# Editing a minibinder against a bacterial phosphatase domain

The target was a tyrosine-specific protein phosphatase domain-containing protein from Alphaproteobacteria, possibly represented here by a single domain.

Target sequence: MPSTLYWIDTPDSLRLAIMARPRADDWLEDEIAHWRDSGVGIVVSLLEDEEVEALALQREAGLCADSGIAFHRFPIPDRGLPDDTGQAVRFAAEIASAGKPIAIHCRAGIGRSSLMAAAMLVADGMDPVAALTAIESARGLSIPDTEAQRAWVLALER

Starting binder, 82 residues long: MSESDKAYLREFFEEQKEHVRQEFKKKKKLTKEKEEKKEELIRLLDEMYQKLLSSDGSPYAVDRIMDKLMKYVPERLEEILR

Computed backbone of the complex, before any changes:
């Protein structure tokens, strides 16, 4: 049973999902096949190096490449913020403009994934409050993890 | 464990239990023994959920156990429904 992709409802052509981290070991190839079958062309991992090791996800990048999925990393501390807001915003804008369906994951697809997803939606022209509403509706849970994370999103400029 | 960690854990175990229930619903005739084994599997999933929810362990260690359950549950279902 593959992990759920939570597609965010947007008024334009941006196709963006958040999700929990893929399951490792015997399941990892199946998870990536599910992304491909769902039309995902870009995966963004927000996991730090220590998390990749702890979750046994070292093969994720290579398996994405083998499946024709562009794989990008942008590490963010768990329950934290990007170190450099400008870098995060530029990265989000670049990925959002690529013209392919995007899936973003952290560990649970709740906190950090919502930050990057919001940055991409805002780069695409959405108001930050509207972005949080759309992400929360798609995820079906309260997002993000912390008030600091929410404030970070609300401070983003279009 | 943060609130989002607890929500994620709950999501996982509810999905596993729902999968078990759906696989049994596909069978039109089940013996009393198979129904009992279904209920045992659901109880085991509930017990593991409660144990992990109260764990002081790393959330990553919990995630690795969840990955192992993804292998165990289908194998057990195949045995029961054979």
């Amino acid at each position: 049973m593959p992990s759920t992709l939570y597609w965010i409802d947007t008024p334009d052509s941006l196709r963006l999902a958040i999700m929990a981290r893929p399951r490792a070991d015997d399941w990892l190839e199946d998870e990536i096949a599910h992304w491909r079958d769902s039309g995902v062309g870009i995966v963004v991992s927000l996991l730090e190096d220590e998390e990749v090791e702890a979750l046994a996800l070292q093969r994720e990048a290579g398996l994405c490449a083998d499946s024709g999925i562009a794989f990008h990393r942008f590490p963010i501390p768990d329950r934290g913020l990007p170190d450099d807001t400008g870098q995060a915003v530029r990265f989000a804008a670049e990925i959002a403009s690529a013209g392919k369906p995007i899936a973003i994951h952290c560990r649970a697809g709740i906190g950090r994934s919502s930050l990057m997803a919001a940055a991409m939606l805002v780069a695409d022209g959405m108001d930050p409050v509207a972005a949080l509403t759309a992400i929360e509706s798609a995820r079906g849970l309260s997002i993000p993890d912390t008030e600091a994370q929410r404030a970070w999103v609300l401070a983003l400029e279009r | 464990m943060s609130e989002s960690d607890k929500a994620y854990l709950r999501e996982f175990f509810e999905e596993q239990k729902e999968h078990v229930r759906q696989e049994f619903k596909k069978k039109k005739k089940l013996t009393k023994e198979k129904e009992e084994k279904k209920e045992e599997l659901i109880r085991l999933l509930d017990e593991m959920y409660q144990k992990l929810l109260s764990s002081d362990g790393s959330p990553y260690a919990v995630d690795r156990i969840m990955d192992k359950l993804m292998k165990y549950v289908p194998e057990r279902l195949e045995e029961i429904l054979r």

The site consisted mostly of loops. Binder helix 1 lay against target residues including A108, I110, R139 and L141, while helix 3 met R21, R23, D25, W27 and L55. Both helices reached target R107.

All structures and binding effects described here were computed, and none was measured. Each design was made from, and compared with, the best one so far, called the reference.

## Design 1: S2K

The modeled complex suggested that S2K loosened binding relative to the starting design. Binder S2, in the loop before helix 1, had only grazed target R79. The longer lysine rested against that arginine, bringing like charges close together. Repulsion probably outweighed the added contact, and the edit was dropped.

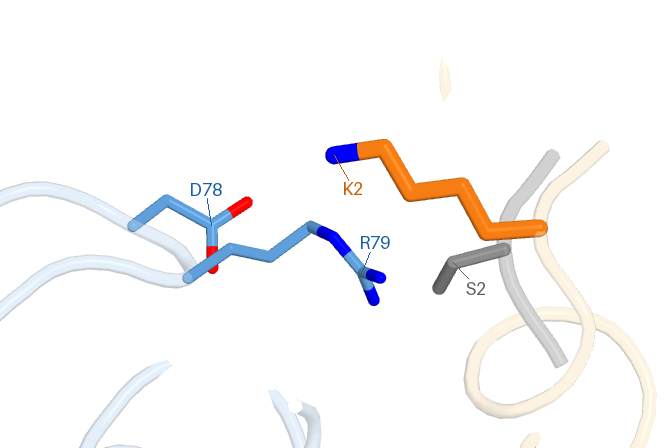
S2K beside target D78 and R79, with the old side chain in gray, the new one in orange and target residues in blue. Only one of the repeated predictions is pictured each time, with dashes for its possible hydrogen bonds; the discussion ignores those that don't recur across predictions.

## Design 2: E11D and R64M

E11D with R64M raised a flag for a possible large loss of affinity. In the reference, binder E11 on helix 1 formed a salt bridge with target R139, and binder R64 on helix 3 formed one with target D25. The variant could not be placed reliably on the target. Aspartate has less reach than glutamate and methionine has no charge, so either bridge might have failed. Neither edit was kept.

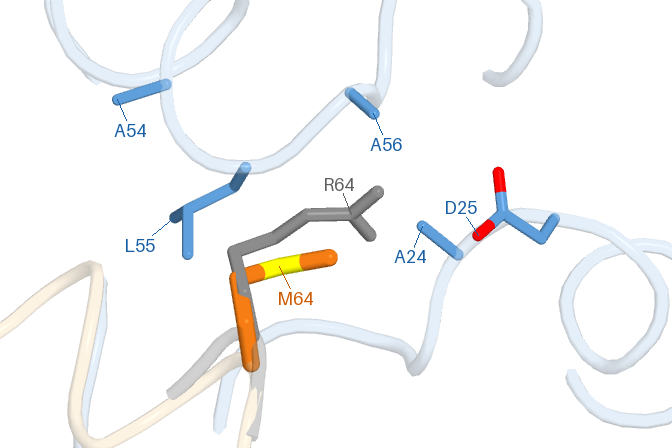
R64M near target D25, A54 and L55.

## Design 3: A7V

A7V likely made a poorer binder than the reference. Both alanine and valine at this helix 1 position sat against target L141, and binder P59 even gained a backbone hydrogen bond to target R107, so the contacts did not explain the result. Valine's branched side chain may have suited the helix less well. Alanine stayed.

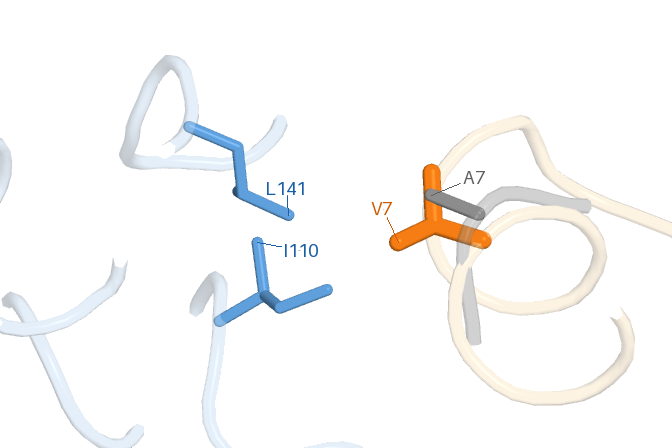
A7V beside target I110 and L141.

## Design 4: M70Y

Modeling suggested that M70Y greatly weakened binding. Binder M70, on helix 3, had nestled against target M1, R23 and W27, but with tyrosine no dependable binding arrangement emerged. A flexible methionine can bend to fit among such neighbors, whereas a rigid aromatic ring may have been too bulky. The reference was unchanged.

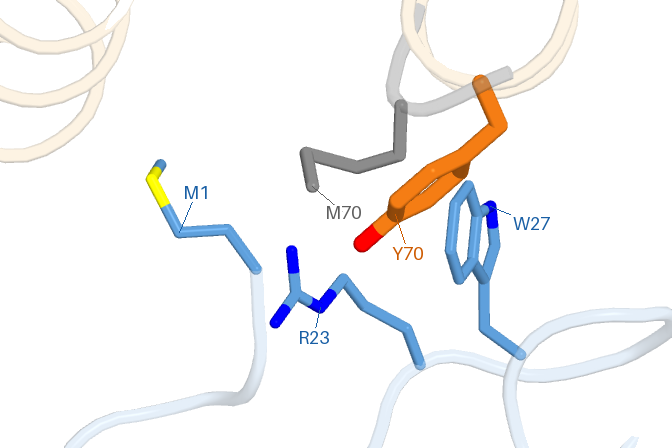
M70Y laid onto the earlier design's pose, with target M1, R23 and W27.

## Design 5: P59V

P59V was flagged for a possible gain in affinity. The proline on binder helix 3 had made only glancing contact with target R107, while valine packed against it. Arginine has a hydrocarbon stalk beneath its charged tip, and a nonpolar neighbor can make use of that surface. Removing proline may also have eased the local backbone. This design became the reference.

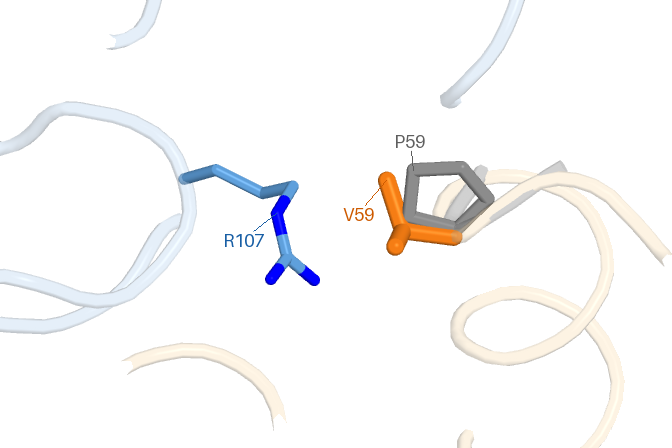
P59V next to target R107.

## Design 6: Q16L and K71T

Q16L and K71T together likely gave a better binder than the reference. On binder helix 1, leucine only brushed target M1, as glutamine had. On helix 3, K71 had formed a salt bridge with target D26 and leaned on target W27; threonine lost the bridge and retained only faint contact with the tryptophan.

These contacts offered no clear reason for the predicted gain, although exposed salt bridges often contribute little because water competes for both charges. Both edits were carried forward.

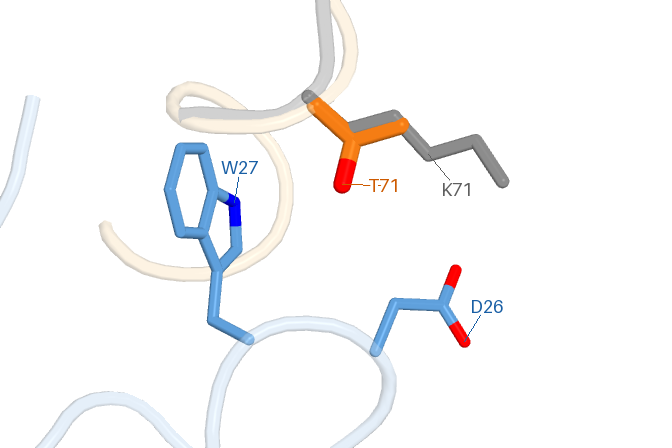
K71T beside target D26 and W27.

## Design 7: S2N and E3R

The modeled complex suggested that S2N with E3R left binding about the same. Binder S2 had a hydrogen bond to target R79 in this reference, and asparagine stayed against R79 without it. Binder E3, on helix 1, had no consistent partner, whereas arginine hydrogen-bonded to the backbone of target S142 and P144. Elsewhere, binder E11 lost a hydrogen bond to target Y6. Gains and losses may have canceled, and neither edit was retained.

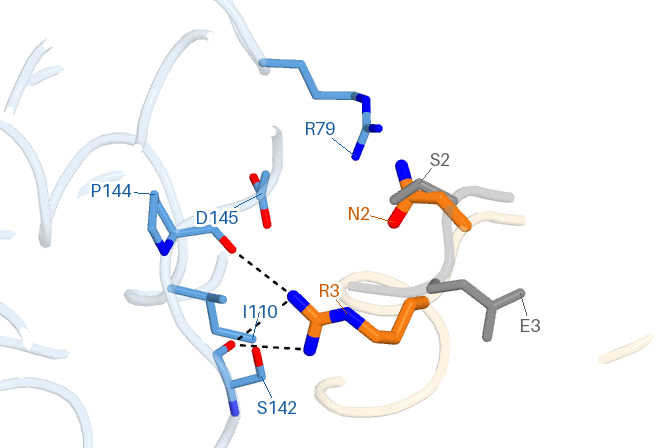
S2N and E3R with target R79, S142 and P144.

## Design 8: L16Q

L16Q registered as possibly neutral for predicted affinity. The restored glutamine skimmed target M1 much as leucine had, and the hydrogen bond from binder E11 to target Y6 again disappeared at little apparent cost. Because this reversal left T71 in place, it pointed to K71T as the main source of the gain in design 6. The reference kept L16.

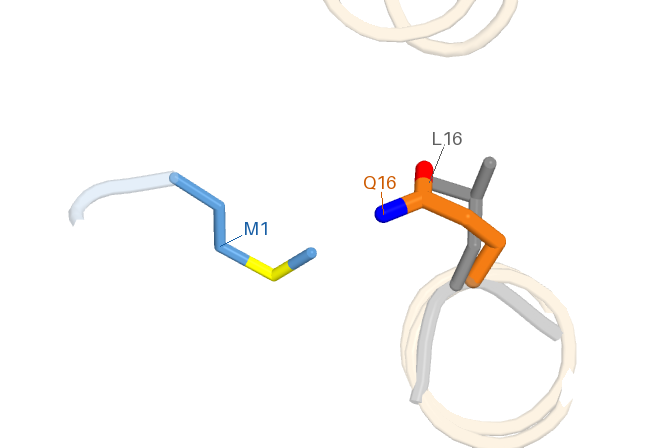
L16Q near target M1.

## Design 9: P74A

With P74A, the binder was predicted to bind better than the reference. P74, on helix 3, had made no lasting contact with the target, but alanine settled against target W27. Proline lacks the backbone amide hydrogen that a regular helix uses, so its removal may have let this stretch present a small nonpolar side chain to the tryptophan ring. This design became the reference.

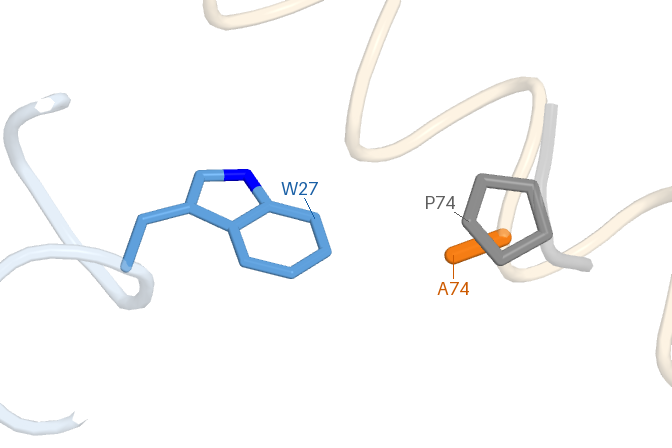
P74A beside target W27.

## Design 10: L16A and V59I

Modeling indicated no real change in binding from L16A with V59I. Binder L16 by now rested on target M1, which alanine scarcely reached. Isoleucine at binder position 59 preserved valine's packing against target R107. Binder D67 gained a backbone hydrogen bond to target W27, while binder M70 lost its packing with target R23. The interface appeared to tolerate this pair of nonpolar swaps, but neither was adopted.

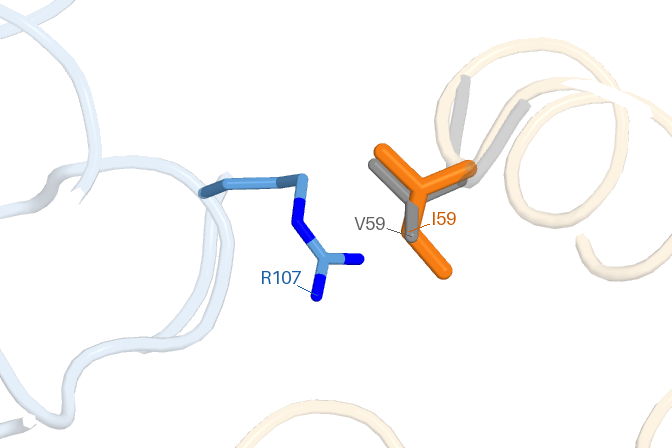
V59I next to target R107.

## Design 11: D5G and E15H

D5G with E15H drew a flag for a possible steep drop in affinity. On binder helix 1, D5 had formed a salt bridge with target R107, while E15 had only lightly touched target M1, T4 and Y6. The variant's position on the target was too uncertain to yield contacts. Glycine removes the charge and tends to destabilize helices, making D5G a plausible cause, though its effect was not isolated. Both edits were discarded.

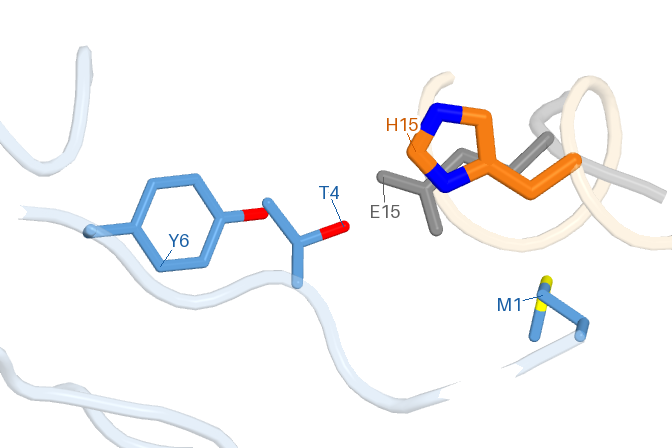
E15H near target M1, T4 and Y6.

## Design 12: L16E and V59A

L16E and V59A likely produced a weaker binder than the reference. Glutamate gave up leucine's contact with target M1, while alanine still lay against target R107. Binder D63 lost its packing with target R107, and binder M70 with target M1, although binder D67 gained a backbone hydrogen bond to target W27. Thinner nonpolar packing may have been responsible, but the blame could not be assigned to either edit alone. The reference stood.

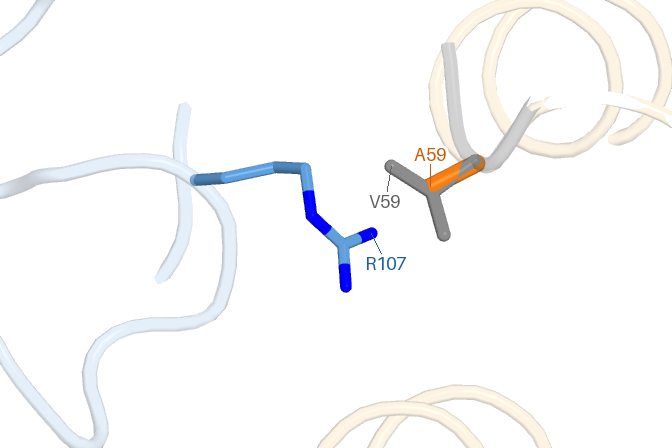
V59A next to target R107.

## Design 13: D5A and E11K

The prediction for D5A with E11K was much looser binding. Binder D5 had paired with target R107, and binder E11 with target R139 and Y6. No trustworthy pose was found for the variant. Alanine removed one negative charge and lysine reversed the other, which probably left helix 1 poorly matched to the target's arginines. Neither edit went forward.

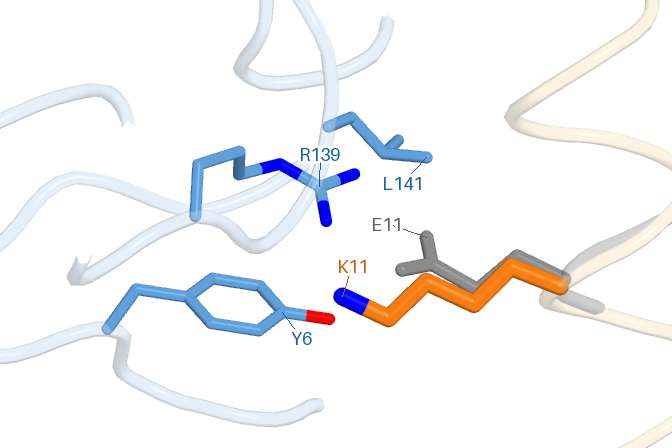
E11K laid onto the earlier design's pose, with target Y6, R139 and L141.

## Design 14: S4W and R64L

S4W with R64L was flagged for a possible severe loss of affinity. Binder S4, on helix 1, had fitted against target I110 and hydrogen-bonded to target D145. Binder R64 had bridged to target D25 and lain along target L55. The variant had no convincing placement. Tryptophan may have overfilled the space around the serine, and leucine could not supply the arginine's charge. Their separate effects were unknown, and both were dropped.

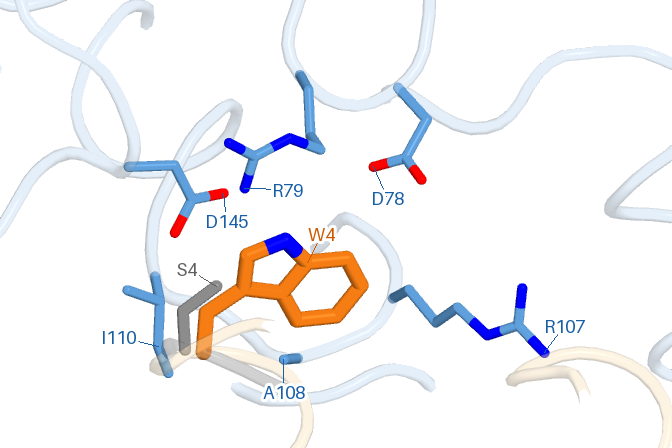
S4W among target R79, R107, I110 and D145.

## Design 15: D67Q

D67Q was expected to make a poorer binder than the reference. D67, on binder helix 3, had formed a salt bridge with target R21, packed against target R23 and hydrogen-bonded to the backbone of target A24. Glutamine held on to A24 but lost those arginine contacts.

Contacts shifted farther away too. Binder Y8 gained packing with target R21, and binder E15 engaged target M1 and T4. Meanwhile, binder S2 and E11 lost their hydrogen bonds, and binder A7 came away from target L141. The negative charge seemed to help seat the whole interface, and D67 stayed.

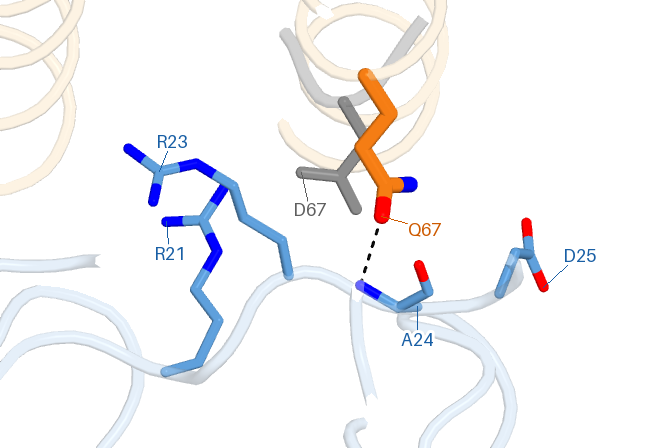
D67Q with target R21, R23, A24 and D25.

## Design 16: E11A

The modeled complex suggested that E11A weakened binding. Binder E11 had supplied a salt bridge to target R139 and a hydrogen bond to target Y6, whereas alanine made no stable contact. Since designs 7 and 8 had lost the Y6 bond with little net effect, the salt bridge was probably the more important loss. The edit was not kept.

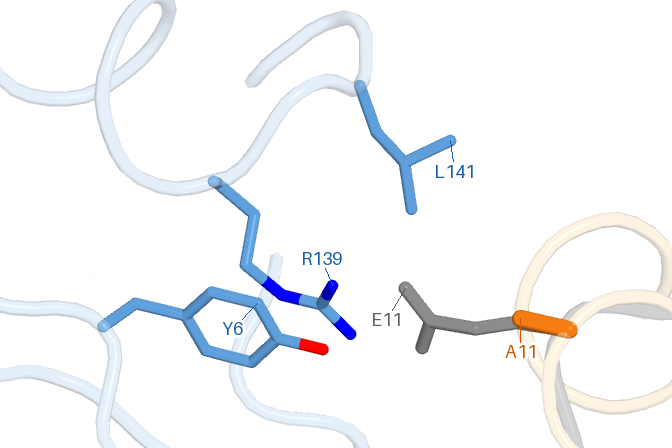
E11A near target Y6, R139 and L141.

## The final design

Design 9 was the best overall, carrying Q16L, P59V, K71T and P74A. It was predicted to bind far better than the start, and its interface was modeled with confidence.

Final sequence: MSESDKAYLREFFEELKEHVRQEFKKKKKLTKEKEEKKEELIRLLDEMYQKLLSSDGSVYAVDRIMDKLMTYVAERLEEILR

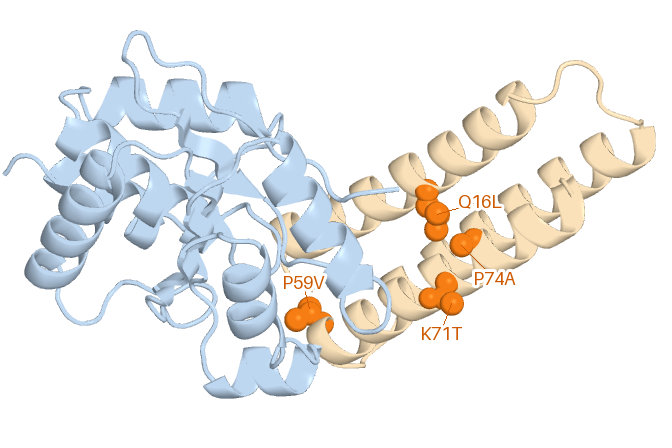
The final complex, with the target in pale blue, the binder in pale orange and side chains that differ from the start as orange spheres.

## What this target wants from a binder

The predictions favored acidic binder residues facing the target's arginines: D5 at R107, E11 at R139 and D67 at R21. Single edits supported E11 and D67, while the evidence for D5, for a small polar S4 and for a positive R64 facing target D25 came only from paired edits. Binder Y8, H19, Y60 and D63 also formed part of the interface but were never varied.

Around these charges, the predictions favored modest side chains on the binder: alanine at 7 against target L141, valine or perhaps isoleucine at 59 against target R107, and a flexible M70 with a small A74 against target W27. Binder T71, which hydrogen-bonded to W27 in the final model, appeared preferable to lysine, while position 16 accepted leucine or glutamine about equally.

The choices to avoid in the binder, according to these predictions, were proline at 59 or 74, lysine at 2, valine at 7, tyrosine at 70, and removal of the negative charges that met the target's arginines.